Designing an antibody Fv against the toxin RelE

The target was RelE, the toxin of an addiction module from an unclassified gammaproteobacterium. Its site was a largely helical surface, bordered by strands and a loop, that mixed hydrophobic and charged side chains.

Target sequence: MRIFKTKSFHRWAKCESVSDVMLKKAVNEITQGLIDADLGGGLLKKRVARQGEGKRSGFRILIAYRPTVRLIFLFGYAKNERDNIIQSELILLRDFSRHFLNDSDMEMQVRIKRGELIEVF

Starting Fv: VH: QVQLVQSGPEVKKPGASVKVSCKASGYFFELFAISWVRQAPGQGLEWLGWIFLFPGSTNYAQKFQGRVTMTTDTSTSTASMELRSLRSDDTAVYYCARDVSVDDKDRSGKRPTWFDPWGQGTLVTVSS VL: DIQMTQSPVSLSASVGDRVTITCRASQSISNFLNWYQQKPGRAPKLLIYYTSTLHTGGPSRFSGRGSETEFSLTISSLQPEDFATYYCQQRYSDSTTFGQGTKLEIK

This is the structural model for those sequences.
Amino acid sequence: MRIFKTKSFHRWAKCESVSDVMLKKAVNEITQGLIDADLGGGLLKKRVARQGEGKRSGFRILIAYRPTVRLIFLFGYAKNERDNIIQSELILLRDFSRHFLNDSDMEMQVRIKRGELIEVF
Amino acid sequence: QVQLVQSGPEVKKPGASVKVSCKASGYFFELFAISWVRQAPGQGLEWLGWIFLFPGSTNYAQKFQGRVTMTTDTSTSTASMELRSLRSDDTAVYYCARDVSVDDKDRSGKRPTWFDPWGQGTLVTVSS
Amino acid sequence: DIQMTQSPVSLSASVGDRVTITCRASQSISNFLNWYQQKPGRAPKLLIYYTSTLHTGGPSRFSGRGSETEFSLTISSLQPEDFATYYCQQRYSDSTTFGQGTKLEIK
């Protein structure tokens, strides 16, 4: 199964010190069915524990997932910054999830070449 | 809590440029297009263009082609609009607005869209 | 560009009146027509999208109808807070355009 980050998620993860090791741990949990919500269209929500304890309670990450095929980290946010995803965001997030999951492997390579996606090895 | 907060008023001379900024909060900034609309004193609304972060494209109204540039900075959730070669008839309040849609598609496969929210507006005055 | 023409340009009405504002498109825009309200010194605010769908939390006295090229906004019983300028907007093309506005004044 191939794993990717959007450019936007990569920037957020860098700013919040979310490492690829932490992301691979989250992937392992997701493949075992350990998710916070199934939001439709292959879109999932997952809690990720903070490294280095602080006042922030933890992160939420939004993921496009098709079992055995691919997983794409779309966006992340801290729980203390917002409670929920608003409906207008959810509409667009599902669209993005479907687009990324339905792309051919060749189309995915084009996105990587353009810098829209970053593969996680 | 979705908000668009714009930069303060500007006074410019003819021939100068102006850059108006629009800081977004309360939503995933990258998911939505930002449009720019202006309103001259006592006049109606005139659309200048939009910028869409995914895939990072712009669409400018034909009247403003060559004079307008729209950009974003995702690290600060800020959209900016620059208007060059200013004339006195560019005096207006400039608004940013978020482009929003519903899940349901029309029979044509197109979703209804509208502007919500709008920024508070930025007065740009162009005078000698 | 798709031209949007509003009628009337201005009107005066009393509290409690039924008011209708029209908007005509220069070509068919299906039902991709929105209405905004703007009070003096403030940004426009969405009232109605997709011809007839009232924005969440909007007053039920506002209604929209029409299709293709002919549209109207109706206020069933005018309230003091409804004195404003109203704009139609087409969202059919990628280059959105607004009507010139209808100023609604008390009297």
């Amino acid at each position: 199964m191939r794993i990717f980050k959007t450019k936007s998620f990569h920037r957020w993860a860098k700013c919040e010190s979310v490492s690829d090791v932490m992301l691979k741990k989250a992937v392992n949990e997701i493949t075992q069915g350990l998710i916070d919500a199934d939001l439709g269209g292959g879109l999932l929500k997952k809690r990720v524990a903070r490294q280095g304890e602080g006042k922030r309670s933890g992160f939420r990450i939004l993921i496009a997932y098709r079992p055995t095929v691919r997983l794409i980290f779309l966006f992340g946010y801290a729980k203390n910054e917002r409670d929920n995803i608003i409906q207008s965001e959810l509409i667009l997030l599902r669209d993005f999830s479907r687009h990324f999951l339905n792309d051919s492997d060749m189309e995915m390579q084009v996105r990587i070449k353009r810098g829209e996606l970053i593969e996680v090895f | 809590q979705v908000q668009l907060v714009q930069s303060g008023p500007e006074v410019k001379k003819p021939g100068a440029s102006v850059k108006v900024s629009c800081k977004a909060s309360g939503y995933f900034f990258e998911l939505f297009a930002i449009s720019w609309v202006r309103q001259a004193p006592g006049q109606g609304l005139e659309w200048l263009g939009w910028i869409f972060l995914f895939p990072g494209s712009t669409n400018y109204a034909q009247k403003f082609q060559g004079r307008v540039t729209m950009t974003t900075d995702t690290s600060t959730s800020t959209a900016s609009m620059e208007l060059r070669s200013l004339r006195s008839d560019d005096t207006a309040v400039y608004y940013c607005a978020r482009d929003v849609s519903v899940d349901d598609k029309d029979r044509s496969g197109k979703r209804p869209t509208w502007f919500d929210p709008w920024g508070q507006g930025t007065l740009v005055t162009v005078s000698s | 560009d798709i031209q949007m023409t509003q009628s009337p340009v201005s009107l005066s009405a009393s509290v409690g009146d039924r008011v209708t504002i029209t908007c005509r498109a220069s070509q068919s825009i299906s039902n991709f027509l929105n209405w905004y309200q703007q009070k003096p010194g403030r940004a426009p605010k969405l009232l109605i999208y997709y011809t007839s769908t009232l924005h969440t939390g909007g007053p039920s006295r506002f209604s929209g109808r029409g299709s293709e090229t002919e549209f109207s906004l109706t206020i069933s019983s005018l309230q003091p807070e409804d004195f404003a300028t109203y704009y139609c907007q087409q969202r059919y093309s990628d280059s959105t355009t607004f009507g010139q506005g209808t100023k609604l004044e008390i009297k």

All structures and binding outcomes here were computational predictions, presumably reasonable guesses but not measured results. Binder residues are marked HC (heavy chain) or LC (light chain), and unmarked residues are the target's. Numbering is sequential along each chain, without an antibody scheme. Each step was compared with the baseline, the best design up to then.

Step 1. The opening variant combined HC Phe32Leu in CDR-H1 with HC Ser101Arg and HC Val102Thr in CDR-H3. The phenylalanine had rested against Ser88, Glu89 and Leu92, while the other two only grazed that helix. The variant ranked far lower and could not be placed reliably. Losing the ring may have mattered, but the three effects were inseparable.

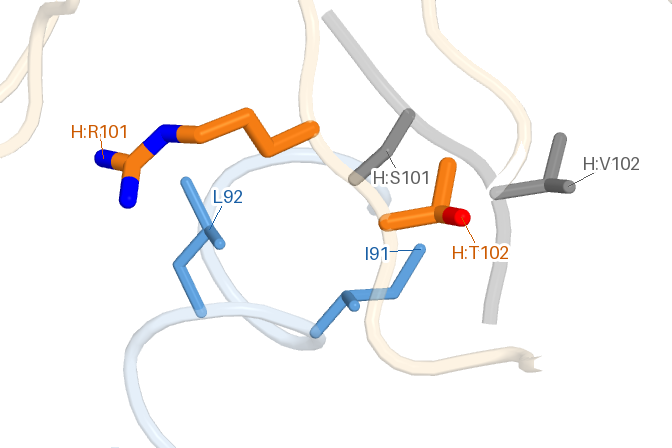
HC Ser101Arg and HC Val102Thr are overlaid on the earlier pose near Ile91 and Leu92, with old side chains gray, new ones orange and target residues blue. Throughout, dashed lines are the polar contacts of just the one model drawn; some don't hold up in repeat predictions, and the text doesn't count them.

Step 2. Next came HC Phe52Leu in CDR-H2, HC Val102Pro, and LC Ser30Gly in CDR-L1. Only the valine had touched the target, brushing Ile91. This design was predicted to bind worse, and its pose was uncertain. So little contact explained little, though proline and glycine can both alter a loop's shape.

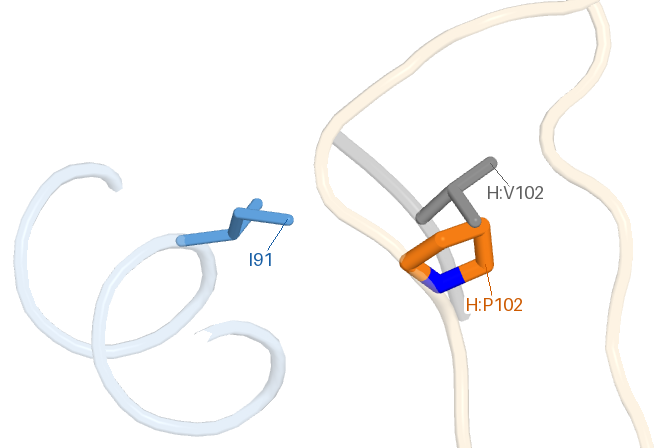
HC Val102Pro is shown beside Ile91.

Step 3. HC Gly26Ile, HC Phe54Ser and HC Arg111Ile were made together. The glycine had skimmed Arg82, and the phenylalanine had lain against Phe96. The arginine had touched Ile91 and formed a salt bridge with Asp95, close to the like-charged Arg98. The set was expected to hurt badly. No dependable pose emerged, perhaps because an aromatic contact and a charge pair went at once.

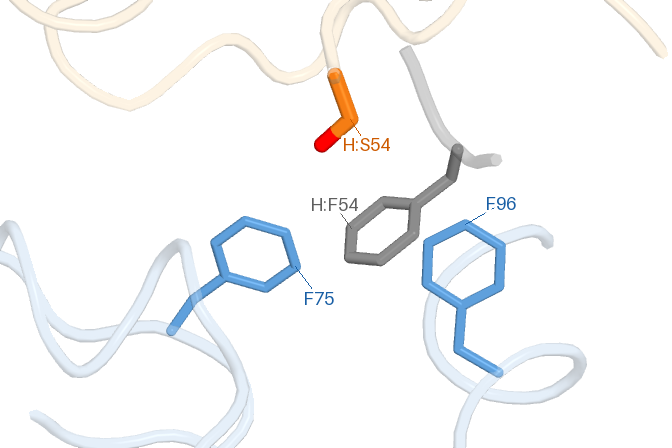
HC Phe54Ser is overlaid on the earlier pose, with Phe75 and Phe96.

Step 4. The substitutions were HC Phe28Ser, HC Glu30Asp and HC Val100Asp. In CDR-H1, the ring had nestled among Leu62, Phe75, Tyr77, Arg82 and Glu89, with a backbone hydrogen bond to Glu89. The glutamate had touched Phe75 and hydrogen-bonded to Ser8, and the valine had just reached Ser88. The design ranked much lower, with no clear placement. Serine probably left that hollow empty, although either aspartate could have contributed.

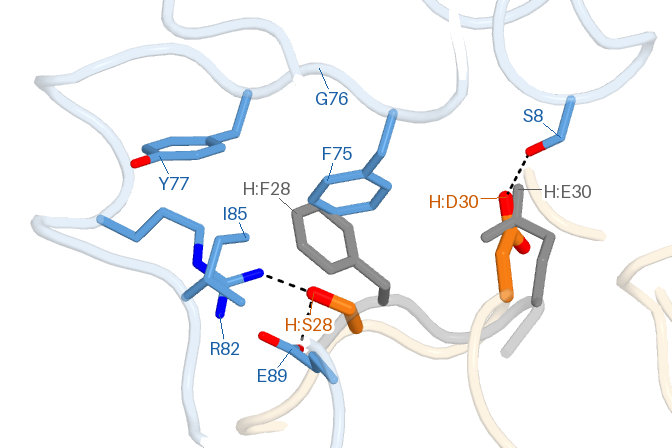
HC Phe28Ser and HC Glu30Asp appear with nearby residues including Ser8, Phe75, Tyr77 and Glu89.

Step 5. HC Phe28Arg alone replaced the ring that lay against Leu62, Phe75 and Tyr77. Predicted binding was far worse, and the model could not settle on a pose. A flexible, positive side chain presumably suited this partly hydrophobic hollow poorly, especially beside Arg82.

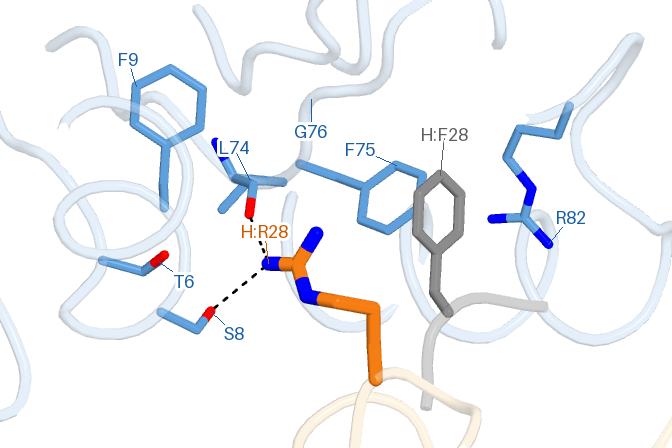
HC Phe28Arg is drawn with residues including Leu74, Phe75 and Arg82.

Step 6. HC Phe28His came with HC Leu31Phe and HC Arg111Ser. Besides the ring in the hollow and the bridge to Asp95, this changed a leucine that had touched Phe75, Glu89, Leu92, Leu93 and Phe96. The variant ranked far below the baseline and lacked a trustworthy pose. Histidine's polarity, crowding by the new phenylalanine and the missing bridge were all plausible causes.

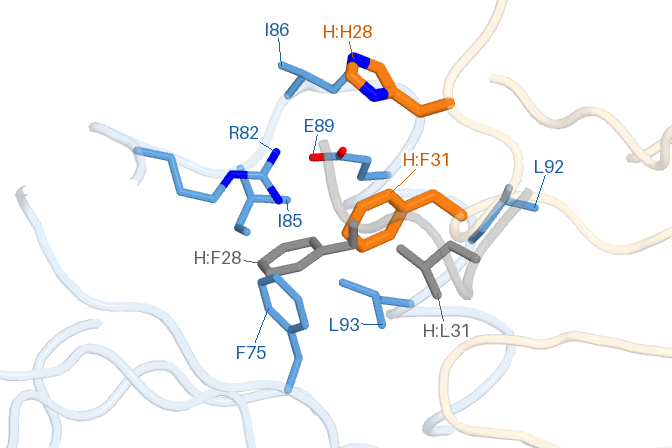
HC Leu31Phe and HC Phe28His are seen with residues including Phe75, Glu89, Leu92 and Leu93.

Step 7. HC Phe28Trp changed the ring beside Phe75 and Tyr77, while HC Pro55Phe and HC Gly56Asp replaced two CDR-H2 residues with no lasting contact. The design was predicted to bind far better and became the baseline. Tryptophan kept the old contacts and added Ile85. HC Phe55 met Phe96, Phe100 and Glu116, HC Asp56 formed a salt bridge with Lys7, and HC Phe54 reached Ser8. HC Leu31 lost Leu92, and framework HC Thr74 lost a hydrogen bond to Arg11. Broader aromatic packing and the new charge pair probably outweighed those losses, though no substitution was isolated.

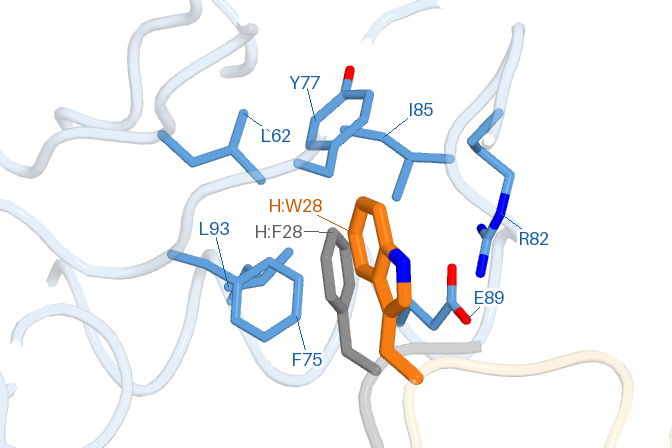
HC Phe28Trp is shown among Leu62, Phe75, Tyr77, Arg82, Ile85, Glu89 and Leu93.

Step 8. HC Phe52Arg replaced a ring that by then leaned on Phe96. It was expected to help and was carried forward. The arginine made no consistent contact with the target, so the contacts did not explain the gain.

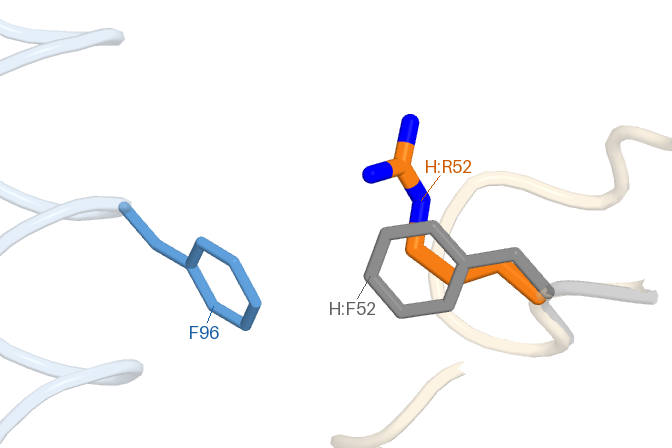
HC Phe52Arg appears with Phe96.

Step 9. This step joined HC Phe32Gln, HC Leu53Val and HC Phe54Trp. The first ring had covered Ser88, Glu89 and Leu92, the leucine had grazed Arg11, and the second ring had touched Thr6, Ser8 and Phe96. The ranking fell steeply, and no reliable pose remained. Glutamine may have been too polar for Leu92, or tryptophan too bulky for its space.

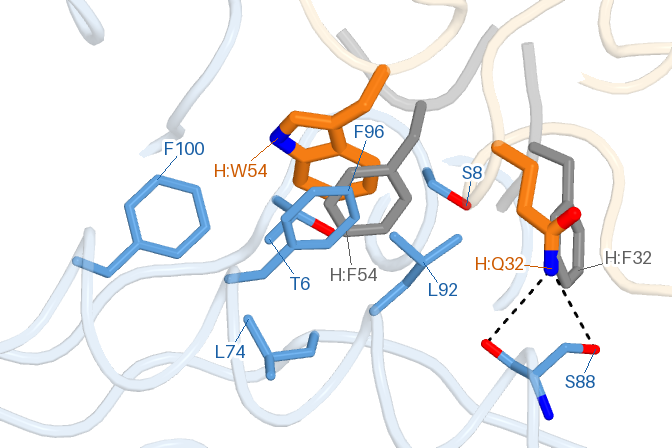
HC Phe54Trp and HC Phe32Gln are drawn with residues including Thr6, Ser8, Leu92 and Phe96.

Step 10. HC Trp28Tyr accompanied HC Ser101Val and HC Arg111Asp. The tryptophan had filled the hollow, the serine had brushed Ile91 and Leu92, and the arginine had paired with Asp95. The variant ranked about level, so the baseline stayed. In a shifted pose, tyrosine kept only Phe75, Arg82 and Glu89, while HC Asp111 touched Ile91 and bridged to Arg94. New packing on Leu92, Asp95 and His99 may have offset losses elsewhere. The helix carried both charges and apparently could accommodate either partner.

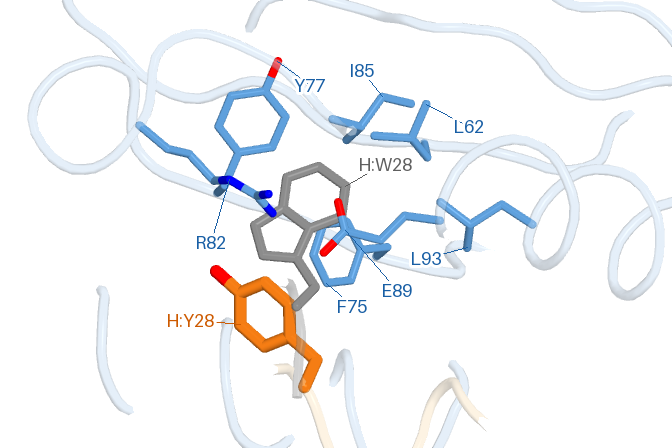
HC Trp28Tyr is shown with residues including Phe75, Tyr77, Arg82 and Glu89.

Step 11. HC Asp103Glu lengthened a CDR-H3 side chain that had touched Ile91 and bridged to Arg94 and Arg98. Predicted binding was essentially unchanged, and the substitution was not kept. Glutamate retained Ile91 and Arg94 but lost Arg98, suggesting that the latter bridge was dispensable.

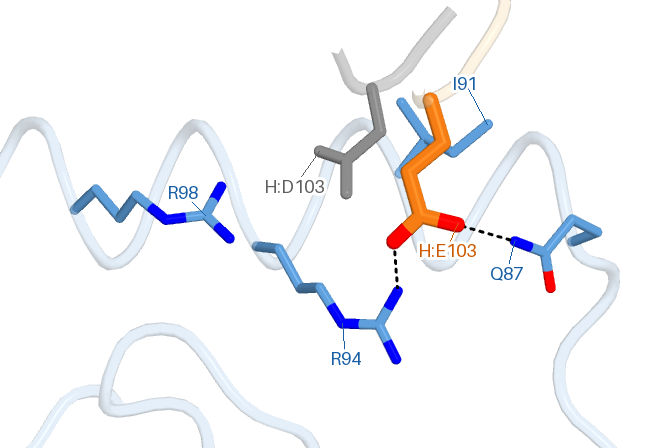
HC Asp103Glu is seen with Gln87, Ile91, Arg94 and Arg98.

Step 12. HC Asp103Glu, at the acid facing Arg94 and Arg98, was now combined with HC Trp28Phe in the hollow and HC Leu53Ala at the fringe by Arg11. This design ranked higher and became the baseline. Phenylalanine kept Phe75, Tyr77, Arg82 and Glu89, including the backbone bond, and alanine still grazed Arg11. HC Glu103 held Arg94 and hydrogen-bonded to Gln87. In CDR-H2, HC Arg52 reached Phe96, HC Phe54 reached Leu74, and HC Asp56 added a bridge to Arg11 while packing less on Lys7. Since the glutamate alone had been neutral, the gain probably needed one or both companions, perhaps through a reseated CDR-H2.

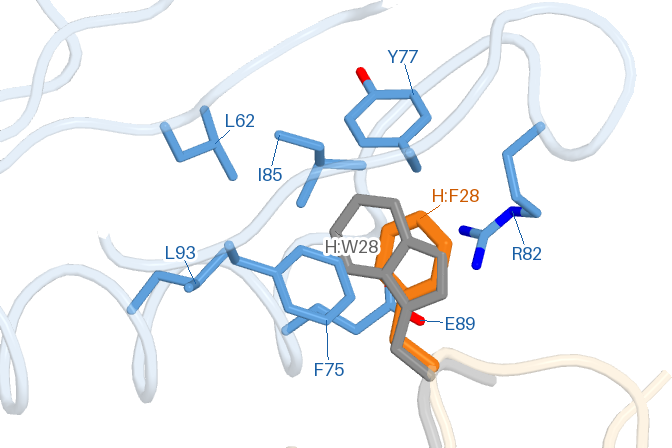
HC Trp28Phe appears with residues including Phe75, Tyr77, Arg82 and Glu89.

Step 13. HC Phe32Leu, on its own this time, replaced the ring over Ser88, Glu89 and Leu92. The variant was predicted to bind much worse. Leucine touched the same residues, but HC Arg52 lost Phe96 and HC Glu103 lost its bond to Gln87. The broad, flat ring may have braced the neighboring loops in a way leucine could not.

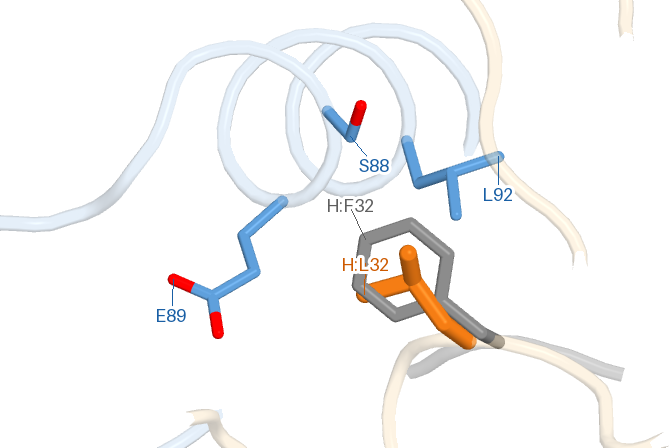
HC Phe32Leu is drawn against Ser88, Glu89 and Leu92.

Step 14. HC Phe28Pro, HC Glu30Gln and HC Phe55Tyr changed, respectively, the ring in the hollow, the acid bonded to Ser8, and the ring on Phe96 and Phe100. Together they were expected to hurt. Proline kept only Phe75 and Glu89, without the backbone bond, and glutamine touched Ser8 without hydrogen bonding. Tyrosine added His99 and a hydrogen bond to the target's Arg111, but HC Asp56 lost its salt bridges. The losses presumably outweighed those additions.

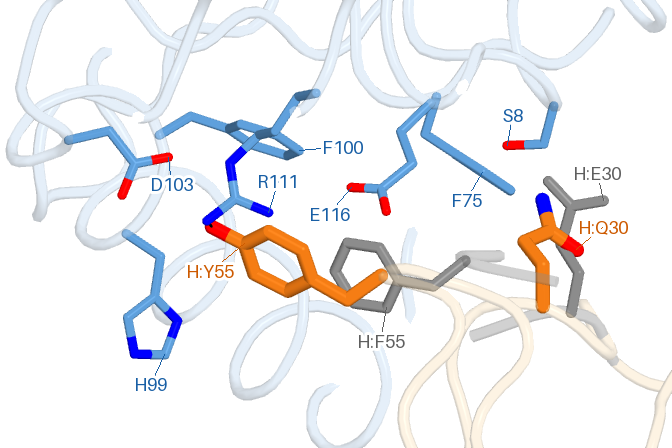
HC Phe55Tyr and HC Glu30Gln are shown with target residues including Ser8, His99, Phe100 and Arg111.

Step 15. HC Gly26Asp, HC Phe28Met and HC Leu31Ala all fell in CDR-H1. The glycine had skimmed Ile86, the ring had occupied the hollow, and the leucine had pressed on Phe75, Glu89 and Leu93. The design ranked lower. Aspartate found no steady partner, methionine gained Leu93 but lost Tyr77 and Arg82, and alanine merely brushed Leu92 and Phe96. Thinner hydrophobic packing was the likely cost.

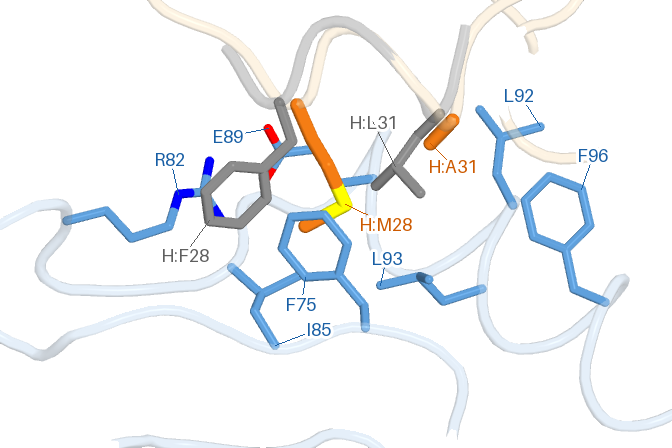
HC Phe28Met and HC Leu31Ala appear with residues including Phe75, Arg82, Glu89 and Leu93.

Step 16. HC Phe54Met replaced the ring lying among Thr6, Ser8, Leu74 and Phe96. It was predicted to bind worse. Methionine kept all but Thr6, and new backbone bonds formed to Ser8 and, from HC Ala53, to Arg11. However, HC Glu30 lost its bond to Ser8, and HC Glu103 its bond to Gln87. A rigid ring probably fitted beside Phe96 better than a flexible chain.

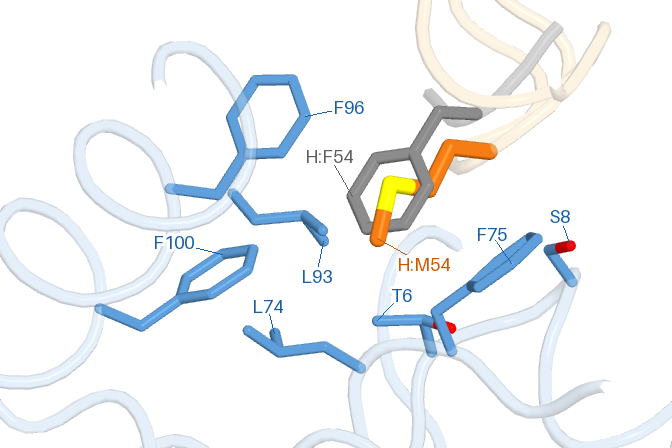
HC Phe54Met is seen with residues including Thr6, Ser8, Leu74 and Phe96.

The best design overall came from step 12. It ranked far above the start, had a confidently modelled interface, and carried HC Phe52Arg, HC Leu53Ala, HC Pro55Phe, HC Gly56Asp and HC Asp103Glu.

Final Fv: VH: QVQLVQSGPEVKKPGASVKVSCKASGYFFELFAISWVRQAPGQGLEWLGWIRAFFDSTNYAQKFQGRVTMTTDTSTSTASMELRSLRSDDTAVYYCARDVSVEDKDRSGKRPTWFDPWGQGTLVTVSS VL: DIQMTQSPVSLSASVGDRVTITCRASQSISNFLNWYQQKPGRAPKLLIYYTSTLHTGGPSRFSGRGSETEFSLTISSLQPEDFATYYCQQRYSDSTTFGQGTKLEIK

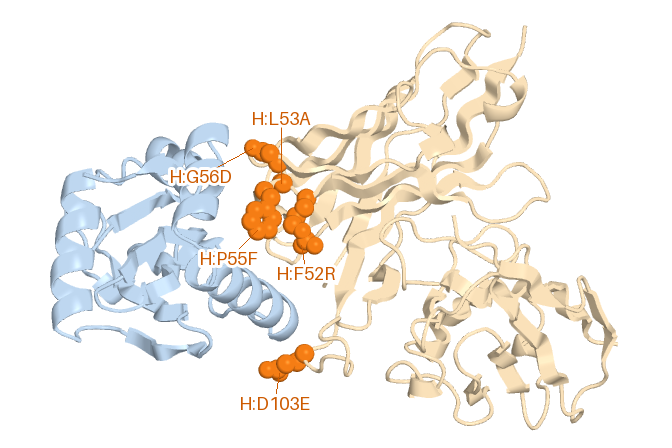
The whole final complex shows the target in pale blue, the binder in pale orange, and side chains that differ from the start as orange spheres.

For this target, the predictions favored heavy-chain rings on the hydrophobic patches. HC position 28 suited phenylalanine or tryptophan against Phe75 and Tyr77, with HC Leu31 alongside. Phenylalanine was preferred at HC 32 over Leu92 and at HC 54 beside Phe96, and the best design added another at HC 55 against Phe96 and Phe100. Around these, it placed acids at HC 30 for Ser8, HC 56 for Lys7 and Arg11, and HC 103 for Arg94. HC Arg111 paired with Asp95, though a reversed charge was tolerated in one combination, and arginine was favored at HC 52 for unclear reasons. The clearest things to avoid were arginine at HC 28, leucine at HC 32 and methionine at HC 54: each traded a ring for a nonaromatic chain, and each alone weakened predicted binding.